# Side-chain changes in a minibinder against a repressor protein

The site on this repressor protein asks a binder to cover a long, largely nonpolar helical surface while accommodating the charged and polar groups scattered along it. Methionines, leucines and aromatic rings need a matching shape, whereas polar groups need partners or access to water. The starting binder is a 66-residue protein that faces the site with two helices joined by a loop.

Target sequence: MTILDRIRSLANDRKVTLAELERNLNFSNGSLRKWETSTPSGDKIEKIADYFNVSVDYLLGRTKNPYTSNDDLMNTQELETLIMFRKETEDMSDDEKERFNKALFSMMKNARALAKDDSFWK

Starting binder sequence: NRRAKLKRLEELLKKYFHEIIKAIPKRFKKAPKLSEETRKRILKILKELVKDFEEAIKIVEEKLNQ

This is the structural model for those sequences.
Amino acid sequence: MTILDRIRSLANDRKVTLAELERNLNFSNGSLRKWETSTPSGDKIEKIADYFNVSVDYLLGRTKNPYTSNDDLMNTQELETLIMFRKETEDMSDDEKERFNKALFSMMKNARALAKDDSFWK
Amino acid sequence: NRRAKLKRLEELLKKYFHEIIKAIPKRFKKAPKLSEETRKRILKILKELVKDFEEAIKIVEEKLNQ
């Protein structure tokens, strides 16, 4: 299931067309369709997540819960890193992707706790 | 090709892990008086990071050696 598939599902639930979404977020016409085969920028992923009031993790398929737990917001650099990892693992088997992504997501969660949670360091 | 992608993936993973580790000394300088509970939580997270990195790198290296 691609990121575009999740965006289509959210748009349908809110009765918003992809063209309308593109206009509301000041995206170029037809740009969302390119996300079926290309990697979007982290800035654009954040704008979509904010528009629908869901987590970036949900859009990226890391969780089935649209509102996921703590530390769900990702900065642009984290998003671009995740997207690059997904691009480079695209050709792996489903089992290999699952193993790799499980380790990667755990690393990203722990890195975020160490870097962003000031209360963690008190 | 697939081998080139695997080498790029390995480099990306090592670079990412290095950036995480590089940030840790800076955080200790900001919080020099850590409770024992906090130190245990940090150690647990560091162990998890190393374990996860080792698993991820193992997957890539196995593919490269096939």
């Amino acid at each position: 299931m691609t990121i575009l598939d999740r965006i289509r599902s959210l748009a349908n639930d809110r009765k918003v067309t992809l063209a309308e979404l593109e206009r509301n977020l000041n995206f170029s016409n037809g740009s969302l369709r390119k996300w079926e085969t290309s990697t979007p920028s982290g800035d654009k992923i954040e704008k979509i997540a904010d528009y629908f009031n869901v987590s970036v993790d949900y859009l990226l398929g890391r969780t089935k819960n649209p509102y996921t737990s703590n530390d769900d917001l990702m900065n642009t650099q984290e998003l671009e890193t995740l997207i690059m990892f997904r691009k480079e693992t695209e050709d792996m088997s489903d089992d290999e992707k699952e193993r790799f992504n499980k380790a990667l997501f755990s690393m990203m969660k722990n890195a975020r706790a160490l870097a962003k949670d000031d209360s963690f360091w008190k | 090709n697939r081998r080139a992608k695997l080498k790029r993936l390995e480099e990306l993973l090592k670079k990412y892990f290095h950036e995480i580790i590089k940030a840790i000394p800076k955080r200790f300088k900001k919080a020099p008086k850590l409770s024992e509970e906090t130190r245990k939580r940090i150690l647990k997270i560091l162990k998890e990071l190393v374990k996860d990195f080792e698993e991820a790198i193992k997957i890539v290296e196995e593919k490269l050696n096939q």

However plausible, all structures and binding effects described here are computed, not measured. Every change is made in the binder, and each variant is built on and compared with the current lead, the best design up to that point.

## Arginine 27 to valine and isoleucine 59 to glutamine

The predicted binding verdict for this pair is much worsened, and no reliable complex emerges. In the lead, binder Arg27 pairs with target Asp118 and hydrogen-bonds to nearby backbone, while binder Ile59 rests against target Arg99 and Phe100. Valine cannot make those polar bonds, and glutamine brings an amide to a nonpolar contact, so either could be responsible.

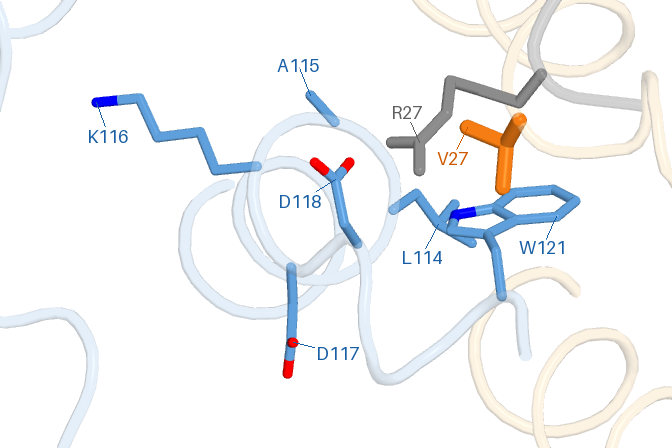
Arginine 27 to valine, laid onto the earlier pose near target Leu114, Asp118 and Trp121, with the old side chain gray, the new one orange and target residues blue. Dashes in these pictures mark polar contacts in a single prediction; only those that persist from model to model count as bonds in the text.

## Tyrosine 16 to isoleucine and glutamate 48 to serine

This variant is flagged as probably far looser than the current lead, with no dependable modelled placement. Binder Tyr16 spans target Thr81, Phe85, Leu104, Met107 and Met108, and binder Glu48 hydrogen-bonds to target Asn110. Both replacements are shorter and may fail to reach these partners.

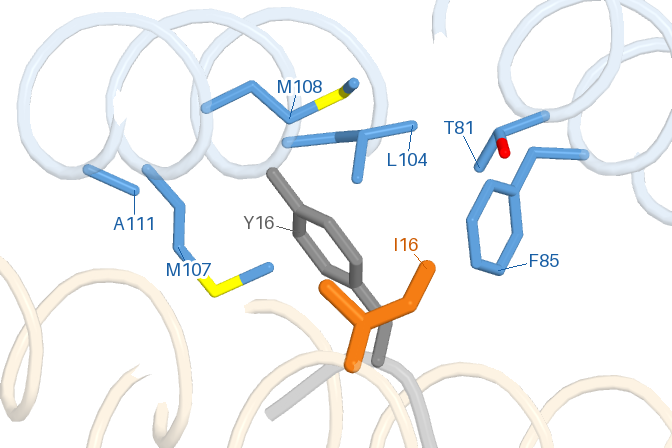
Tyrosine 16 to isoleucine, with target Thr81, Phe85, Met107 and Met108.

## Lysine 5 to serine and tyrosine 16 to leucine

With these changes applied, predicted binding is greatly reduced, and the binder's position becomes uncertain. The variant gives up both the broad tyrosine ring and the salt bridge from binder Lys5 to target Asp91. Their separate costs cannot be read from this pair.

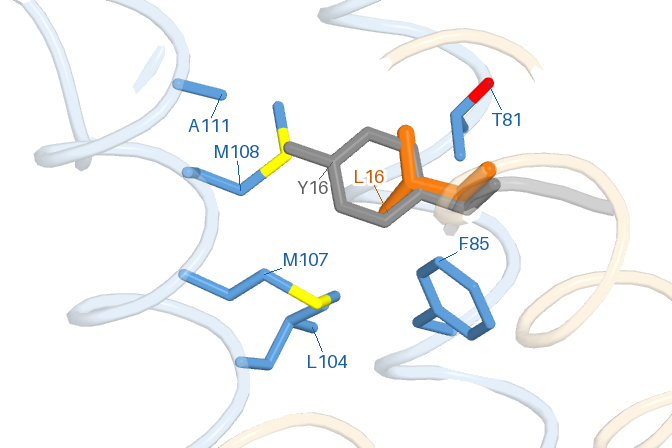
Tyrosine 16 to leucine, with target Phe85, Leu104, Met107 and Met108.

## Leucine 6 to isoleucine and isoleucine 24 to lysine

This variant is predicted to bind much less strongly than the current lead and has no trustworthy bound structure. Binder Leu6 only grazes target Met92, as binder Ile24 does target Leu114 and Trp121, so lost contacts explain little. A new charge beside nonpolar surface is one possible cause.

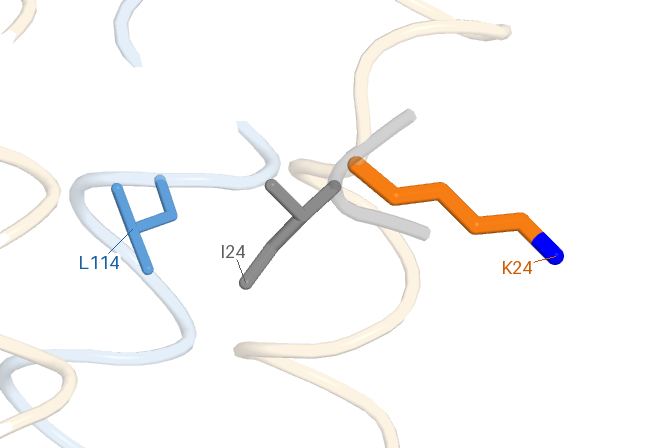
Isoleucine 24 to lysine, laid onto the earlier pose beside target Leu114.

## Leucine 9 to valine and isoleucine 24 to phenylalanine

The modelled variant behaves as a severely compromised binder, without a settled placement. Binder Leu9 lies against target Phe85, Glu88, Thr89 and Phe100. Valine favors helices less than leucine does, and a ring at binder position 24 might crowd its neighbors, but neither explanation is established.

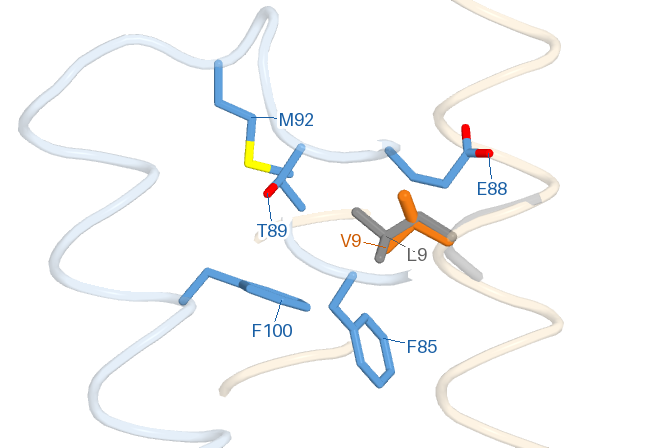
Leucine 9 to valine, with target Phe85, Glu88, Thr89 and Phe100.

## Leucine 9 to alanine and lysine 63 to alanine

The computed binding verdict for the two alanines is improved. Of the leucine's partners, binder Ala9 retains only target Glu88, and binder position 63 loses its salt bridge to target Glu96. Elsewhere, binder Lys5, Leu6 and Ile59 gain packing against target Glu88, Met92 and Glu96, respectively. Small, helix-favoring side chains may let this end of the binder settle more closely, although neither change can be credited alone. Both are carried forward.

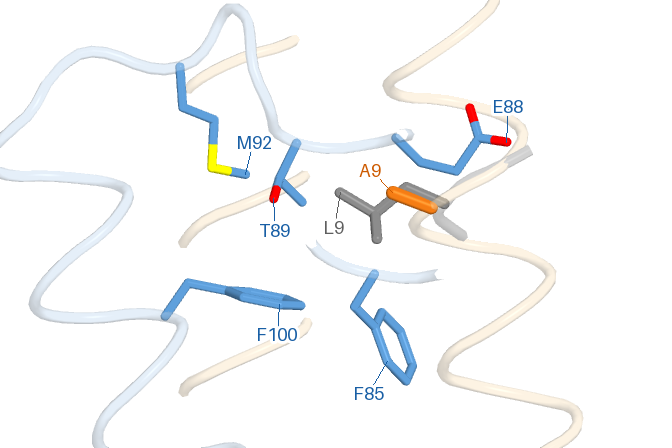
Leucine 9 to alanine, with target Phe85, Glu88, Met92 and Phe100.

## Tyrosine 16 to leucine and leucine 34 to isoleucine

The prediction flags this pair as looser than the current lead. Binder Leu16 keeps target Met107 but misses Thr81 and Met108, while binder Ile34 keeps target Trp121 but misses Lys122. Binder Arg2 also loses its hydrogen bond to the backbone of target Asp91. These uncompensated losses plausibly add up.

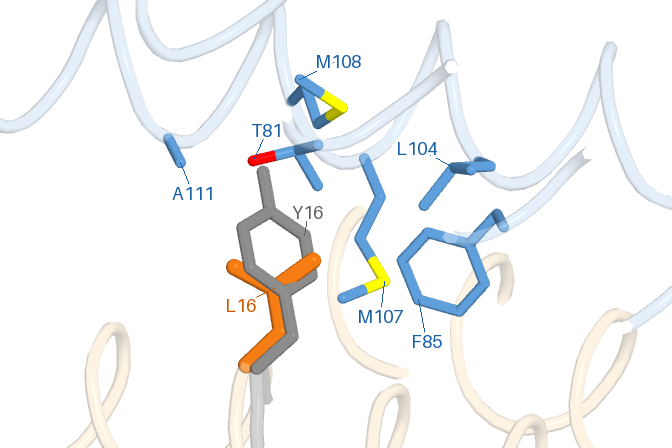
Tyrosine 16 to leucine, with target Thr81, Met107 and Met108.

## Lysine 5 to asparagine and valine 60 to threonine

With these changes applied, binding is expected to be reduced. Binder position 5 trades salt bridges with target Glu90 and Asp91 for a hydrogen bond to Asp91, and loses its packing. Binder Thr60 still meets target Met92 but no longer Phe100, perhaps because a hydroxyl suits that nonpolar patch less than a methyl does.

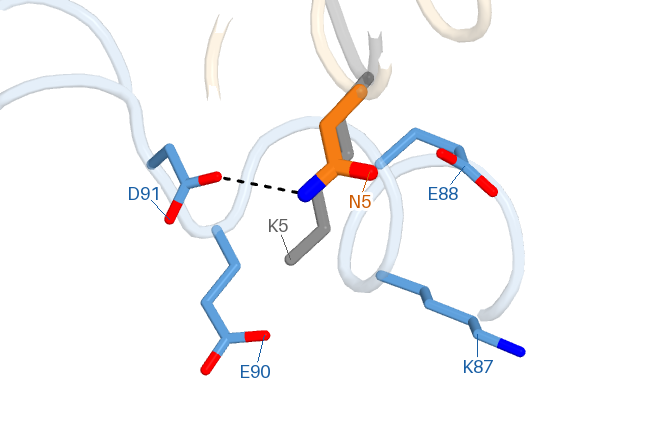
Lysine 5 to asparagine, with target Glu88, Glu90 and Asp91.

## Leucine 34 to phenylalanine and alanine 56 to arginine

This variant is computed to bind far less strongly than the current lead, and its contacts cannot be assigned reliably. Binder Ala56 sits against target Phe100, where a long, charged arginine probably fits poorly. The larger ring at binder position 34 could also disturb the loop's contact with target Trp121 and Lys122.

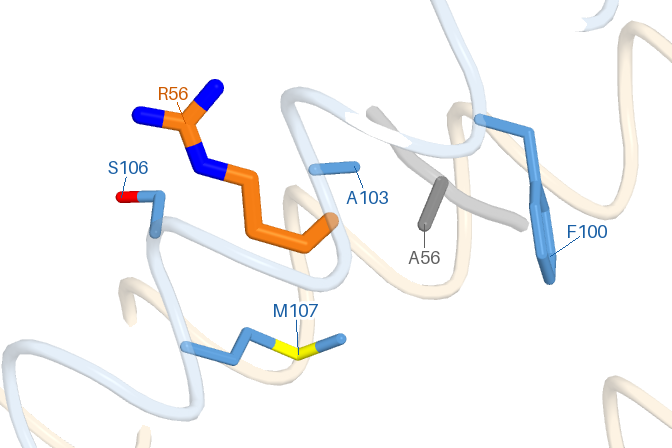
Alanine 56 to arginine, with target Phe100, Ala103, Ser106 and Met107.

## Alanine 56 to proline and glutamine 66 to arginine

The predicted binding outlook is strongly negative, with no credible complex. Proline lacks the backbone amide hydrogen that a helix uses, and may distort the binder's second helix where it meets target Phe100. The other change replaces binder Gln66, which hydrogen-bonds to target Glu96, and may contribute.

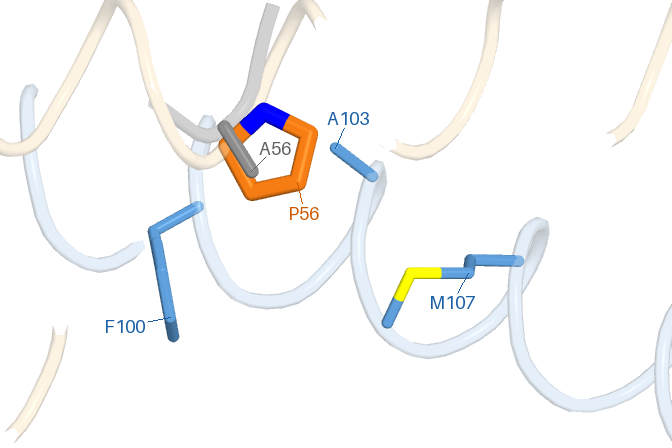
Alanine 56 to proline, with target Phe100, Ala103 and Met107.

## Phenylalanine 53 to tryptophan and glutamate 62 to phenylalanine

In the prediction, this variant behaves as a badly compromised binder whose placement is unresolved. Binder Phe53 contacts target Met107, and tryptophan may be too bulky there. Phenylalanine also cannot replace the salt bridge between binder Glu62 and target Arg99.

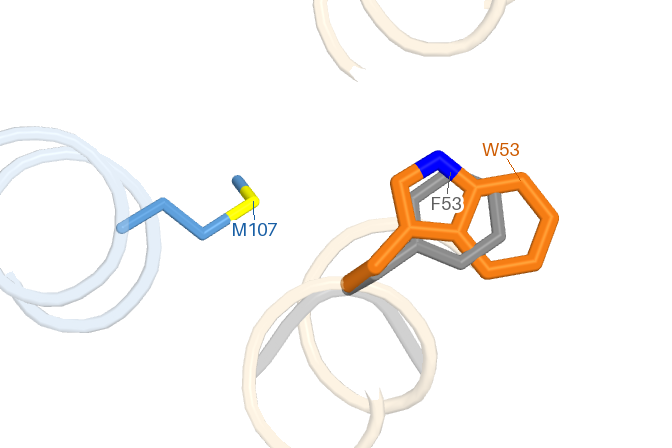
Phenylalanine 53 to tryptophan, beside target Met107.

## Lysine 5 to serine and threonine 38 to asparagine

The predicted binding verdict for this pair is improved. Binder Thr38 only brushes the end of the target, whereas Asn38 hydrogen-bonds to the backbone of target Ser119 and Lys122 and lies against Phe120. An amide, able to donate and accept hydrogen bonds, suits exposed backbone. Binder Ser5 forfeits the lysine's salt bridges but still touches target Glu88, and binder Ile42 and Asp52 gain contact with target Leu114 and Ala103, respectively. The new bonds may outweigh the lost charge pairs, although neither change is tested alone. Both are carried forward.

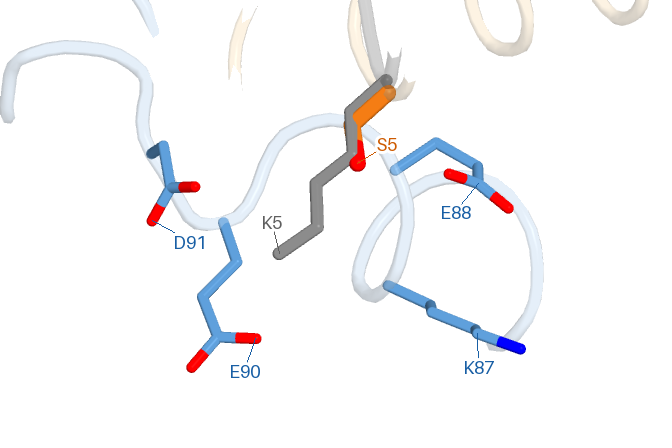
Lysine 5 to serine, with target Glu88, Glu90 and Asp91.

## Leucine 34 to methionine and aspartate 52 to asparagine

This variant is flagged in the prediction as looser than the current lead. Binder Asp52 hydrogen-bonds to target Ser106 and touches Ala103 and Met107. Asn52 bonds instead to target Asn110, which loses its bond to binder Glu48. This rearrangement may cost more than is recovered through new contacts, such as that of binder Met34 with target Lys122.

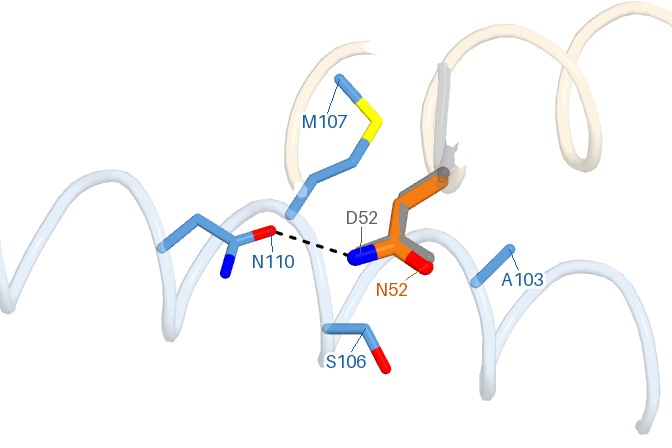
Aspartate 52 to asparagine, with the old binder laid onto the new pose near target Ser106, Met107 and Asn110.

## Arginine 2 to histidine and aspartate 52 to valine

With these changes applied, modelled binding is sharply reduced. Binder His2 still hydrogen-bonds to target Asp91, but binder Val52 retains only target Met107 and cannot bond to Ser106. The links from binder Glu48 to target Asn110 and from binder Glu55 to target Arg99 also disappear. Despite gains around target Leu114, the loss of this polar row is a reasonable explanation.

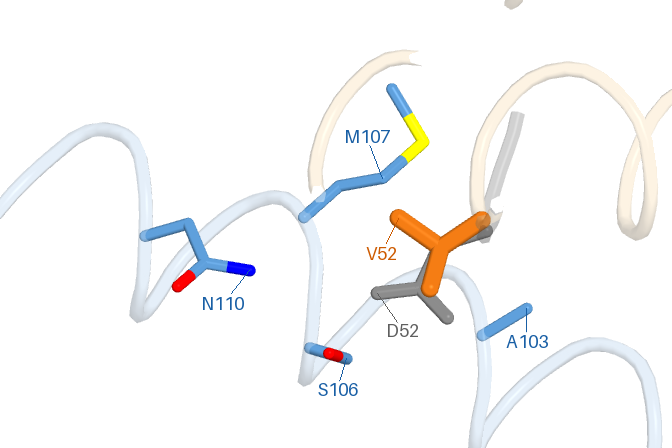
Aspartate 52 to valine, with target Ala103, Ser106, Met107 and Asn110.

## Leucine 12 to methionine and tyrosine 16 to leucine

This variant is predicted to bind about as strongly as the current lead, which is retained. Binder Leu16 again reaches only target Met107, while binder Met12 keeps target Met84 and Phe85 and adds Glu88. The flexible methionine, or the changes already in the lead, may offset the missing ring. Tyrosine therefore appears replaceable in some settings.

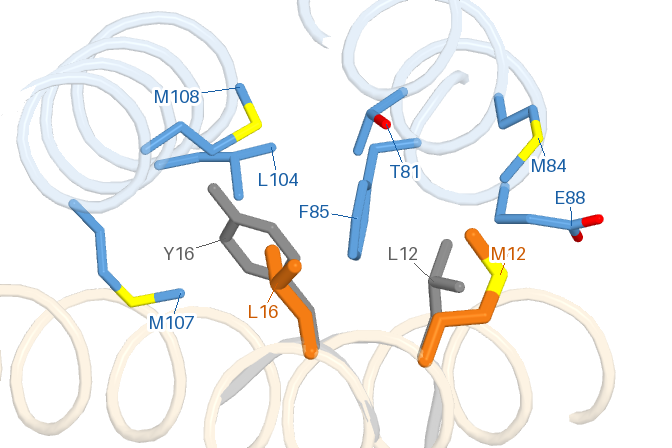
Tyrosine 16 to leucine and leucine 12 to methionine, with target Met84, Phe85, Glu88 and Met107.

## Leucine 49 to isoleucine and valine 60 to isoleucine

The computed binding outlook is neutral, and the lead is unchanged. Binder Ile49 keeps target Asn110 but loses Met107, while binder Ile60 preserves contact with target Met92 and Phe100. Binder Leu46 gains target Leu114. These conservative changes seem to redistribute packing with little net effect.

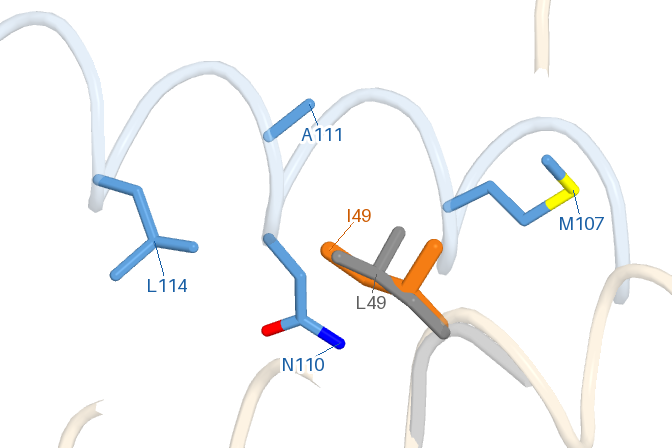
Leucine 49 to isoleucine, with target Met107, Asn110, Ala111 and Leu114.

## The resulting design and what the target favors

The best design carries lysine 5 to serine, leucine 9 to alanine, threonine 38 to asparagine and lysine 63 to alanine. It is predicted to bind far better than the starting design, and its interface is modelled with confidence.

Final binder sequence: NRRASLKRAEELLKKYFHEIIKAIPKRFKKAPKLSEENRKRILKILKELVKDFEEAIKIVEEALNQ

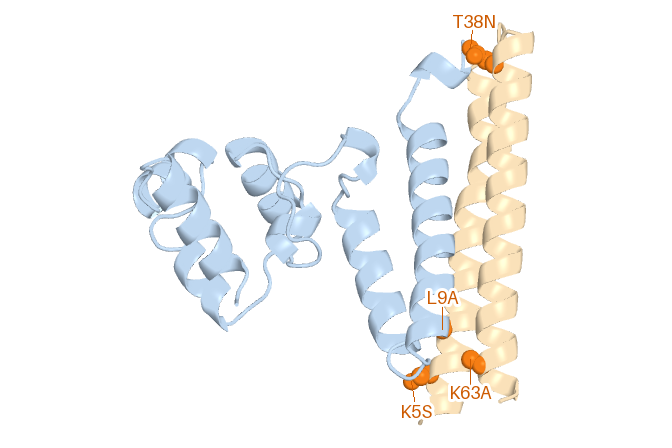
The final complex, with the target pale blue, the binder pale orange and side chains that differ from the start as orange spheres.

The predictions favor a continuous nonpolar face. Binder Leu12 and Leu13 cover target Phe85, while binder Leu13, Tyr16, Phe17, Leu49 and Phe53 surround target Met107. Tyrosine is the safer choice at position 16, although leucine is tolerated in one combination. Target Phe100 is met by a small side chain at binder position 56 and aliphatic ones at 59 and 60. Binder Phe28, Leu34, Ile42 and Ile45 together cover target Phe120 and Trp121.

Around this face, the predictions favor well-placed polar groups: binder Asp52 at target Ser106, binder Glu48 at target Asn110, binder Glu55 and Glu62 at target Arg99, and binder Arg27 at target Asp118. They also favor binder Asn38 against the target's terminal backbone, in combination with Ser5, and paired alanines at binder positions 9 and 63. Both improvements remove salt bridges, so a charge pair is not always worth keeping.

Because all changes come in pairs, the cautions are inferences. The predictions argue against replacing binder Asp52 with asparagine or valine, placing arginine or proline at 56, putting polar groups at 59 or 60, or adding charge or bulk at 24.